Engineer: The surface this nanobody covers is a patch of helix and loop on an HTH arsR-type domain-containing protein from Betaproteobacteria, where glutamates and lysines lie beside histidine, alanine and leucine.

The target sequence is: MNNSDEVFEALAACFRVLSEPTRLKIMHAVCEKEMSVSQIVEELGATQTNISRHLGLMHRGGVLLRRKQGSQVYYRLADAAMADICRSVCSRIAGQLDARQPLRGALMKLMPRKRAAARPAPSRAAR

The starting nanobody is: QVQLQESGGGLVQAGGSLRLSCAASGNTSGIQPMGWYRQAPGKEREFVAAISYYGVIKYADSVKGRFTISRDNAKNTVYLQMNSLKPEDTAVYYCASNYREYWGQGTQVTVSS

This is the structural model for those sequences.
């Protein structure tokens, strides 16, 4: 395997972390602040075992940083890069949807607001 | 910091209905659950209902089917529709947010027999 193949394998592994709805919700939940495992469980309603499995995958994949304090484990977004990728994908999906579709409105409400960003969402331009 | 203001309490006959509201103000940015607890005279404060930012809902068994919680994330407001009220529902109802870090002052609900 040459160095080019290794780079693309690493890129694919990174995207595999994002290709799961629960992990996308976790990333959305922690994008503004650090959260404990119990807080994430309360927000998403899945079992602690299921959430911990996803958090471990995201931490090993470099998407989340982990911090222990006493008996509590906290997670935060390692950087904004993966969230920016998801925002770009959400904008593309919203632009492909009919303006009257409920899913488009839901996507627009969930996307993190960019600071000082004045750019209208692509879906508004498609109207 | 966050300030919580409950409203909608009062006196109602058994079988009646009330709708409680709790508006959050201050530093309310971020994703957090909101909910209701109650405390009857001489008793410990007990969980009533909660709703997460993503809409995950939990109810205490004693209110399931009678109470409905909802929220408006844009207004940072949570609501509790209380139907088929019983004298046992008489309590001060407290709003809580941010994983129970912040609490309102409470609103009295009194259900007469």
């Amino acid at each position: 395997m040459n160095n080019s193949d290794e780079v693309f394998e690493a890129l694919a592994a990174c995207f595999r972390v994002l290709s799961e709805p629960t992990r996308l919700k976790i990333m959305h939940a922690v994008c503004e602040k650090e959260m404990s495992v119990s807080q994430i469980v309360e927000e998403l309603g899945a079992t602690q075992t299921n959430i911990s499995r996803h958090l471990g995958l995201m931490h090993r994949g470099g998407v989340l940083l982990r911090r222990k304090q006493g008996s509590q484990v906290y997670y935060r977004l390692a950087d904004a890069a993966m969230a920016d990728i998801c925002r770009s994908v959400c904008s593309r999906i919203a632009g492909q949807l009919d303006a009257r579709q409920p899913l488009r409105g839901a996507l627009m409400k969930l996307m993190p607001r960019k600071r000082a960003a004045a750019r209208p969402a692509p879906s508004r331009a498609a109207r | 910091q966050v300030q919580l203001q409950e409203s909608g309490g009062g006196l109602v006959q058994a079988g009646g209905s009330l709708r409680l509201s709790c508006a959050a103000s201050g530093n309310t940015s971020g994703i957090q659950p909101m909910g209701w607890y109650r405390q009857a005279p001489g008793k410990e404060r007990e969980f009533v209902a909660a709703i997460s930012y993503y809409g995950v809902i939990k109810y205490a068994d004693s209110v399931k089917g009678r109470f409905t919680i909802s929220r408006d994330n844009a207004k940072n407001t949570v609501y509790l529709q209380m139907n088929s009220l019983k004298p046992e529902d008489t309590a001060v109802y407290y709003c809580a947010s941010n994983y129970r870090e912040y609490w309102g002052q409470g609103t009295q609900v009194t259900v007469s027999s």

Analyst: Numbering runs sequentially along each chain, without an antibody scheme. Every structure and change in binding here is computed by a model, and none is measured.

Engineer: What happens with Tyr54Gln/Val56Ile/Arg100Asn in the binder?

Analyst: In CDR2, Tyr54 hydrogen bonds to the target's His28 and the backbone of Lys25 and Ala29, and rests against Ala29, Glu43 and Leu44. Val56 touches target Leu44 and Gly45, while Arg100 in CDR3 forms a salt bridge with target Glu42. The mutant is expected to reduce affinity sharply. It has no reliable docking position, and the three effects cannot be separated.

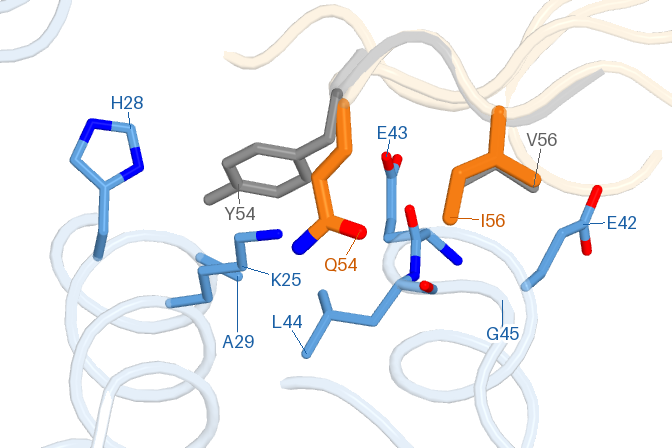
Tyr54Gln and Val56Ile are overlaid on the earlier pose near target His28 and Leu44, with old side chains gray, new ones orange and target residues blue. The close-ups each come from a single predicted structure, whose polar contacts are dashed; the discussion ignores those that don't recur across predictions.

Engineer: And Pro33Thr/Tyr53Arg/Val56Trp?

Analyst: Pro33 in CDR1 only grazes target Glu42 and Glu43. Tyr53 in CDR2 leans on target His28, with its backbone bonded to Glu43, and Val56 covers target Leu44 and Gly45. The modelled interface deteriorates badly, leaving the binder's placement uncertain. Tryptophan may be too bulky, though either other mutation could be responsible.

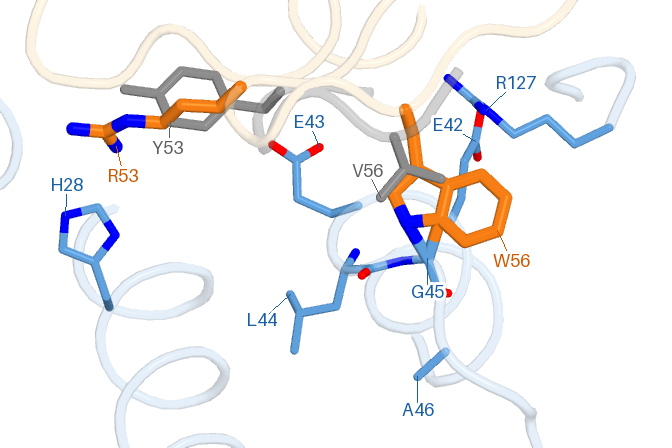
Val56Trp and Tyr53Arg appear with target His28, Glu43, Leu44 and Gly45.

Engineer: What does Tyr99His do alone?

Analyst: Tyr99 in CDR3 lies across target Gln39, Glu42 and Glu43, hydrogen bonding to Glu43. Histidine is predicted to destabilize the complex. No dependable pose emerges, but a smaller ring plausibly cannot provide both the packing and the reach of tyrosine.

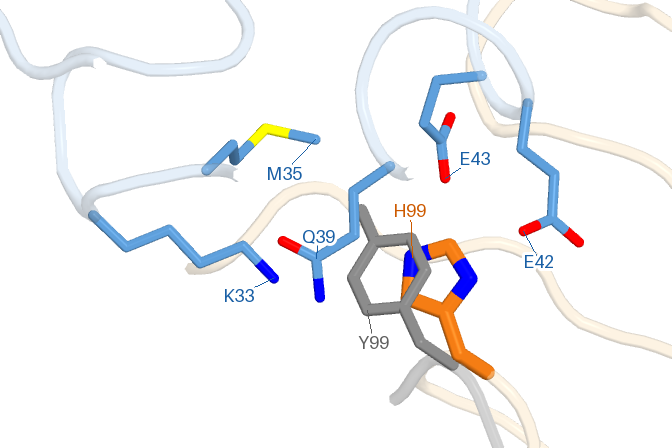
Tyr99His is shown beside target Gln39, Glu42 and Glu43.

Engineer: How about Tyr99Asp?

Analyst: This replaces the same ring and its bond to target Glu43, and the expected loss of affinity is large. The new contacts are unresolved. Aspartate probably adds repulsion from the two target glutamates to the loss of packing.

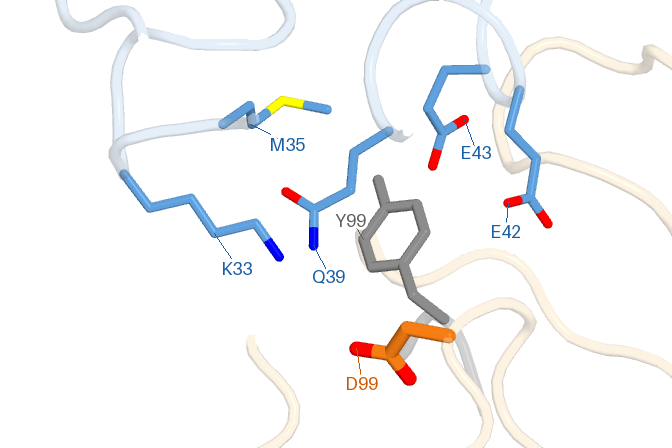
Tyr99Asp is laid onto the earlier pose, near target Gln39, Glu42 and Glu43.

Engineer: What about Tyr54Ile/Tyr99Gln?

Analyst: Both tyrosines pack and hydrogen bond, Tyr54 around target His28 and Tyr99 around target Glu43. Replacing them is predicted to destabilize the complex greatly, and the model cannot place the binder with confidence. Losing two aromatic faces is a likely cause, with each one's share unknown.

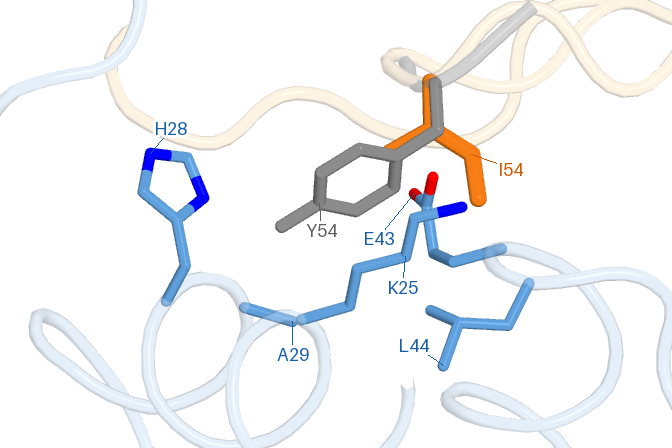
Tyr54Ile is superimposed on the earlier pose among target Lys25, His28 and Leu44.

Engineer: How does Ile31Leu fare?

Analyst: Ile31 in CDR1 sits against target His28, Ala29 and Glu43, and its backbone bonds to target Lys33. The modelled interface deteriorates severely, with no trustworthy pose. Isoleucine's branching near the backbone may help shape this loop, but the contacts do not explain so large an effect.

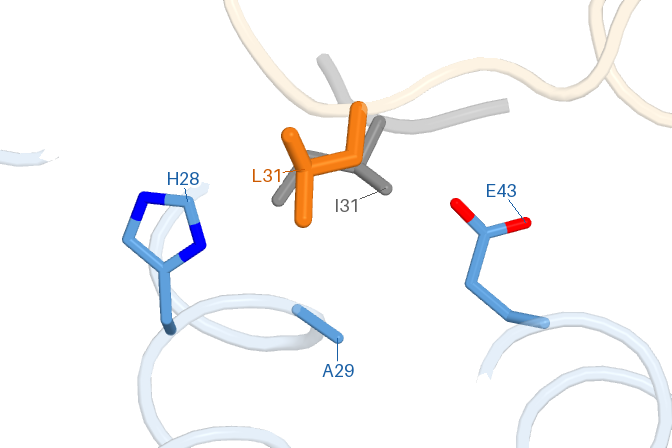
Ile31Leu is drawn with target His28, Ala29 and Glu43.

Engineer: And Val56Leu/Arg100Lys?

Analyst: Val56 contacts target Leu44 and Gly45, and Arg100 pairs with target Glu42. The mutant is expected to reduce affinity steeply, and its binding arrangement is unclear. Hydrophobicity and charge are preserved, which suggests that shape matters at one or both positions.

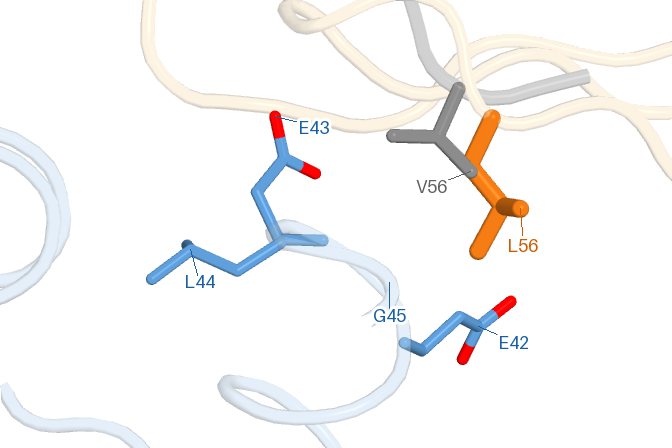
Val56Leu is shown near target Glu43, Leu44 and Gly45.

Engineer: What comes of Gln32Thr/Pro33Arg?

Analyst: In the starting sequence, still the working design, Gln32 bonds through its backbone to target Glu43, and Pro33 hardly reaches the glutamates. The pair is predicted to stabilize the complex, so this becomes the working design. Thr32 hydrogen bonds to target Lys33 and Glu43, and Arg33 makes a salt bridge with target Glu42. The binder shifts, gaining a bond from its Gly30 backbone to target Lys33 and giving up Ile31's packing. A positive charge likely suits this acidic spot, although threonine may contribute too.

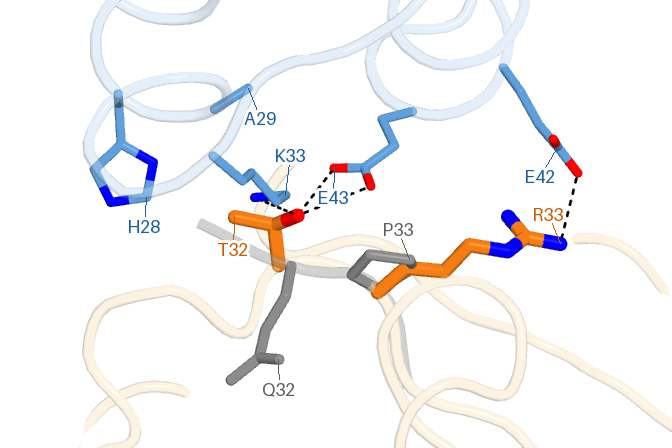
Gln32Thr/Pro33Arg is shown with target Lys33, Glu42 and Glu43, the old binder laid onto the new pose.

Engineer: From there, what does Arg33Asp/Val56Ala do?

Analyst: Arg33 holds that bridge, and Val56 now touches target Glu43, Leu44 and Gly45. Predicted affinity falls a long way, and no pose is convincing. Aspartate would face like charges and alanine would cover less surface, so both may hurt.

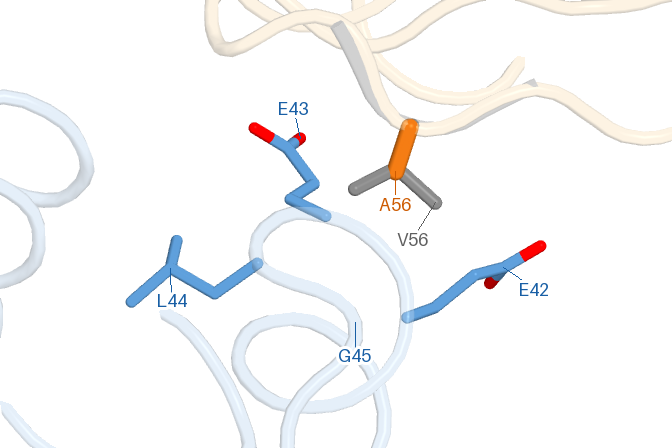
Val56Ala is overlaid on the earlier pose beside target Glu43, Leu44 and Gly45.

Engineer: What about Tyr54Trp?

Analyst: Tyr54 is nestled among target Lys25, His28, Ala29, Glu43 and Leu44, with its hydrogen bonds intact. With tryptophan, the modelled interface deteriorates. The new ring packs only against target Lys25 and His28, the binder moves, and its Gly30 and Thr32 lose their hydrogen bonds. The double ring seems too large for this site.

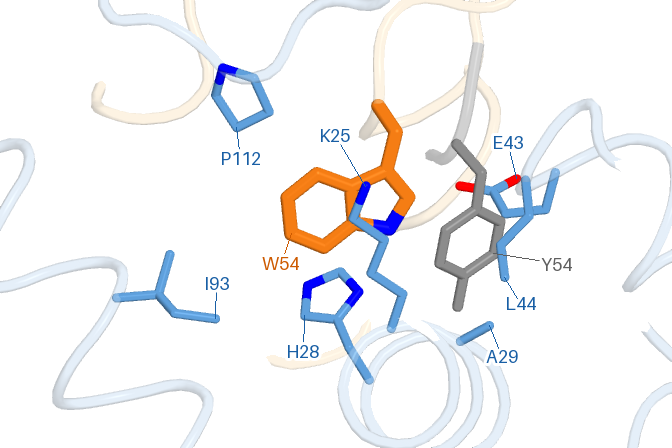
Tyr54Trp appears among target Lys25, His28, Ala29 and Leu44.

Engineer: And Thr32Leu/Tyr53Val?

Analyst: Thr32 bonds to target Lys33 and Glu43, while Tyr53 rests on target His28. This mutant is predicted to destabilize the complex strongly. In a shifted pose, Leu32 meets target Ala29 and Met35, but Val53 only brushes target His28 and Leu110. New polar contacts elsewhere apparently cannot make up for losing the hydroxyl at 32, the ring at 53, or both.

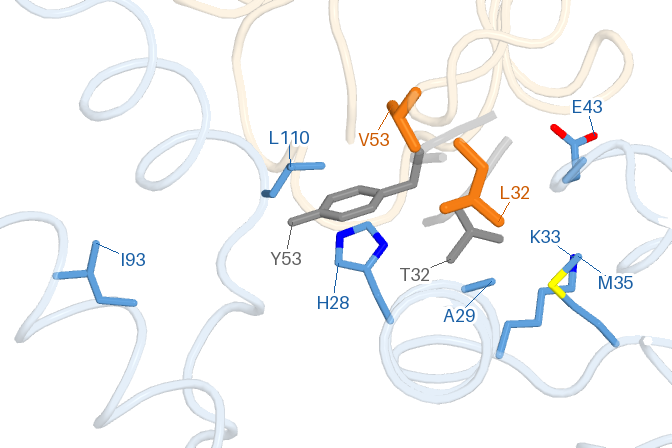
Thr32Leu/Tyr53Val is drawn with target His28, Ala29, Lys33 and Met35.

Engineer: How does Asn98Trp/Tyr99Gln compare?

Analyst: Asn98 in CDR3 now makes only glancing contact with target Lys33, whereas Tyr99 packs and hydrogen bonds at target Gln39 and Glu43. The change is expected to reduce affinity. The binder repositions, with Trp98 against target Lys33, Met35 and Gln39, and Gln99 scarcely reaching Gln39. Tryptophan's added packing may only partly replace what the tyrosine supplies.

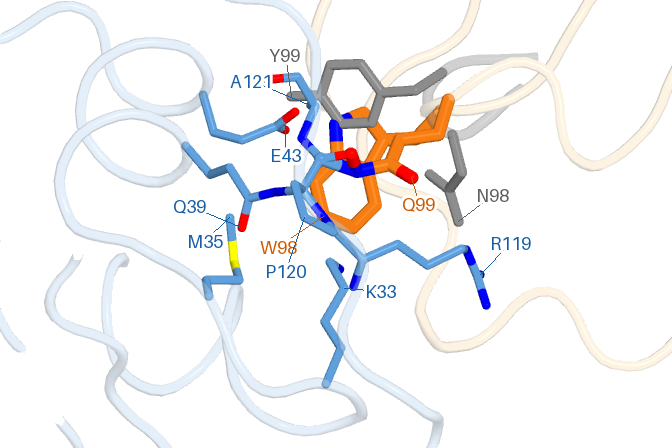
Asn98Trp/Tyr99Gln is shown near target Lys33, Met35 and Gln39, with the old binder superimposed on the new pose.

Engineer: What happens with Ser29His/Tyr53Phe/Asn98Asp?

Analyst: Ser29 in CDR1 skims target Glu32, Tyr53 lies on target His28, and Asn98 skims target Lys33. The modelled interface improves, and all three mutations enter the working design. His29 hydrogen bonds to target Glu32 and packs against it and Cys90. Phe53 keeps target His28 and adds Ile93 and Leu97, nonpolar neighbours that should suit a ring without a hydroxyl. Asp98 has no consistent partner in this prediction. Broader packing probably helps, but no single mutation can take the credit.

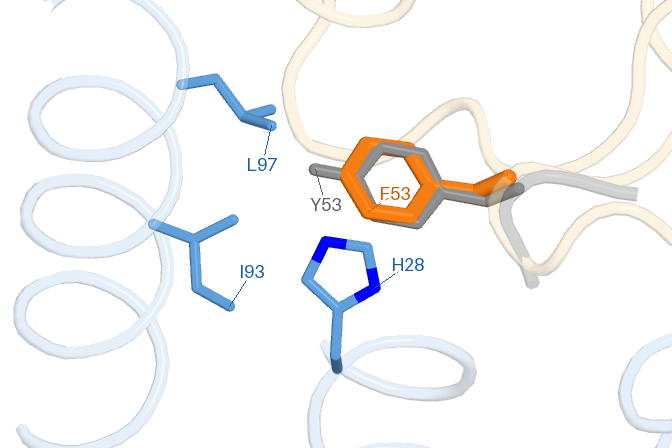
Tyr53Phe is shown with target His28, Ile93 and Leu97.

Engineer: And Arg33Ser/Asp98Arg?

Analyst: Arg33 bridges to target Glu42 and lies against Glu43, while Asp98 lacks a steady contact. The complex is predicted to be less stable. The pose changes, Ser33 hardly meets target Glu43, and Arg98 reaches that glutamate but comes close to target Lys33. The lost bridge and the repulsion between positive charges are both plausible causes.

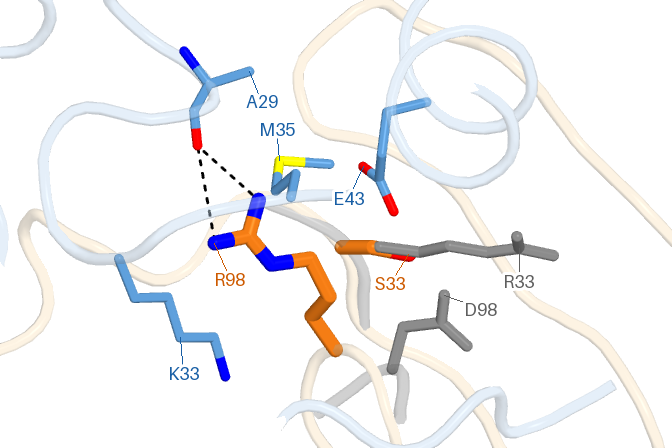
Arg33Ser/Asp98Arg appears near target Lys33 and Glu43, with the old binder laid onto the new pose.

Engineer: What about Arg33Lys by itself?

Analyst: It replaces the same arginine next to target Glu42 and Glu43. Expected affinity is essentially unchanged, and the working design keeps arginine. Despite a shift in pose, the binder's new lysine still bridges to target Glu42, suggesting that the positive charge matters more than which side chain carries it.

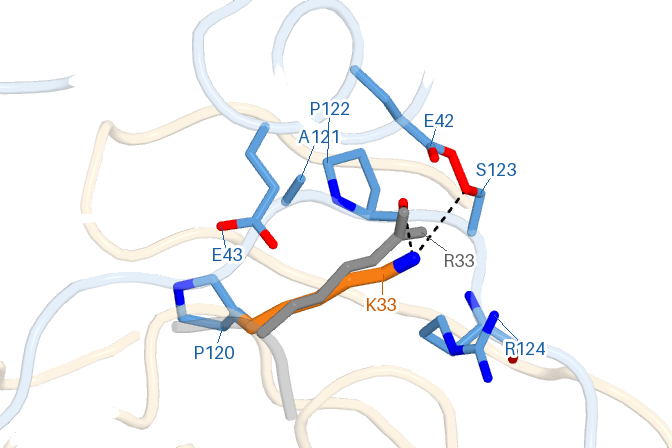
Binder Arg33Lys is drawn beside target Glu42 and Glu43.

Engineer: What does Tyr54Phe do?

Analyst: Tyr54 still hydrogen bonds to target His28 and the backbone of Lys25 and Ala29, and packs against those residues, Glu43 and Leu44. Removing its hydroxyl is expected to enhance affinity, and the working design takes the mutation. Phe54 packs against target Lys25, Glu43 and Leu44 without those bonds. Elsewhere, His29 gains a bond to target Ser91 and the Arg33 backbone gains one to target Glu43, while Thr32 loses its bond to that glutamate and Phe53 leaves target Ile93. The ring's fit evidently matters more than the hydroxyl, which may cost more to bury than its bonds repay.

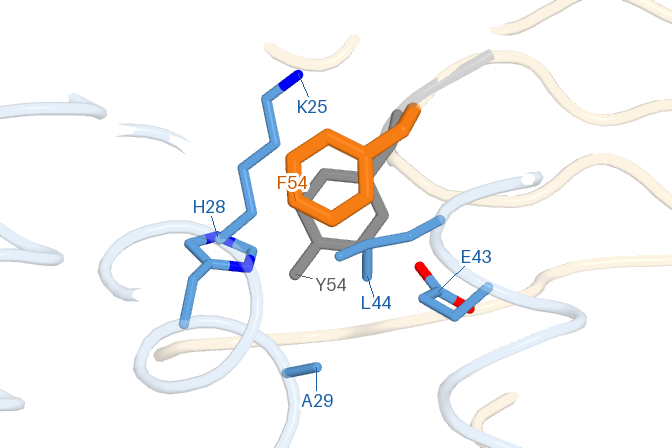
Tyr54Phe is shown among target Lys25, His28, Ala29, Glu43 and Leu44.

Engineer: Which design comes out best overall?

Analyst: The one carrying Ser29His/Gln32Thr/Pro33Arg/Tyr53Phe/Tyr54Phe/Asn98Asp. Its interface is confidently modelled and predicted to be far better than the starting one.

Its sequence is: QVQLQESGGGLVQAGGSLRLSCAASGNTHGITRMGWYRQAPGKEREFVAAISFFGVIKYADSVKGRFTISRDNAKNTVYLQMNSLKPEDTAVYYCASDYREYWGQGTQVTVSS

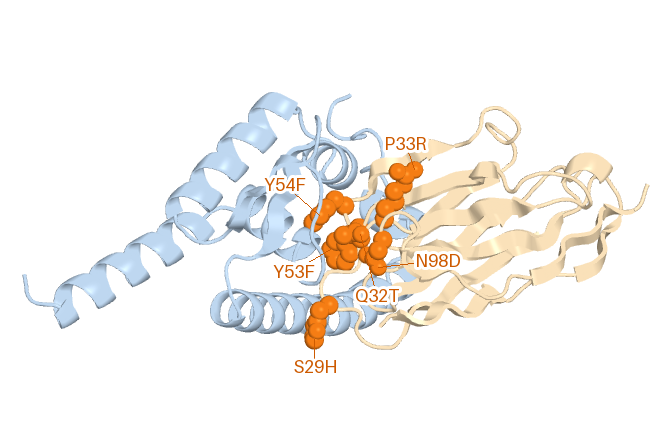
The whole complex shows the target in pale blue, the binder in pale orange, and side chains that differ from the start as orange spheres.

Engineer: So what does this target want from a binder?

Analyst: The predictions favor a binder centred on target Glu42 and Glu43. That means arginine or lysine at binder position 33 for the salt bridge, with Thr32 packing alongside and Ser52 and Tyr99 supplying hydrogen bonds. They favor phenylalanine at 53 against target His28 and at 54 against target Lys25 and Leu44, though only the change at 54 is seen in isolation. Around this core, binder His29 reaches target Glu32, Cys90 and Ser91, Asp98 pairs with target Lys33 in the final model, and framework Asp72 and Ala74 meet target Gln101.

They disfavor replacing the binder's Tyr99, especially with aspartate, as well as tryptophan at 54 and, in the starting pose, leucine at 31. Mutants that remove the positive charge at 33, lose the ring at 53 or 54, or alter Val56 or Arg100 also fare poorly, but always alongside other mutations, so those warnings are less certain.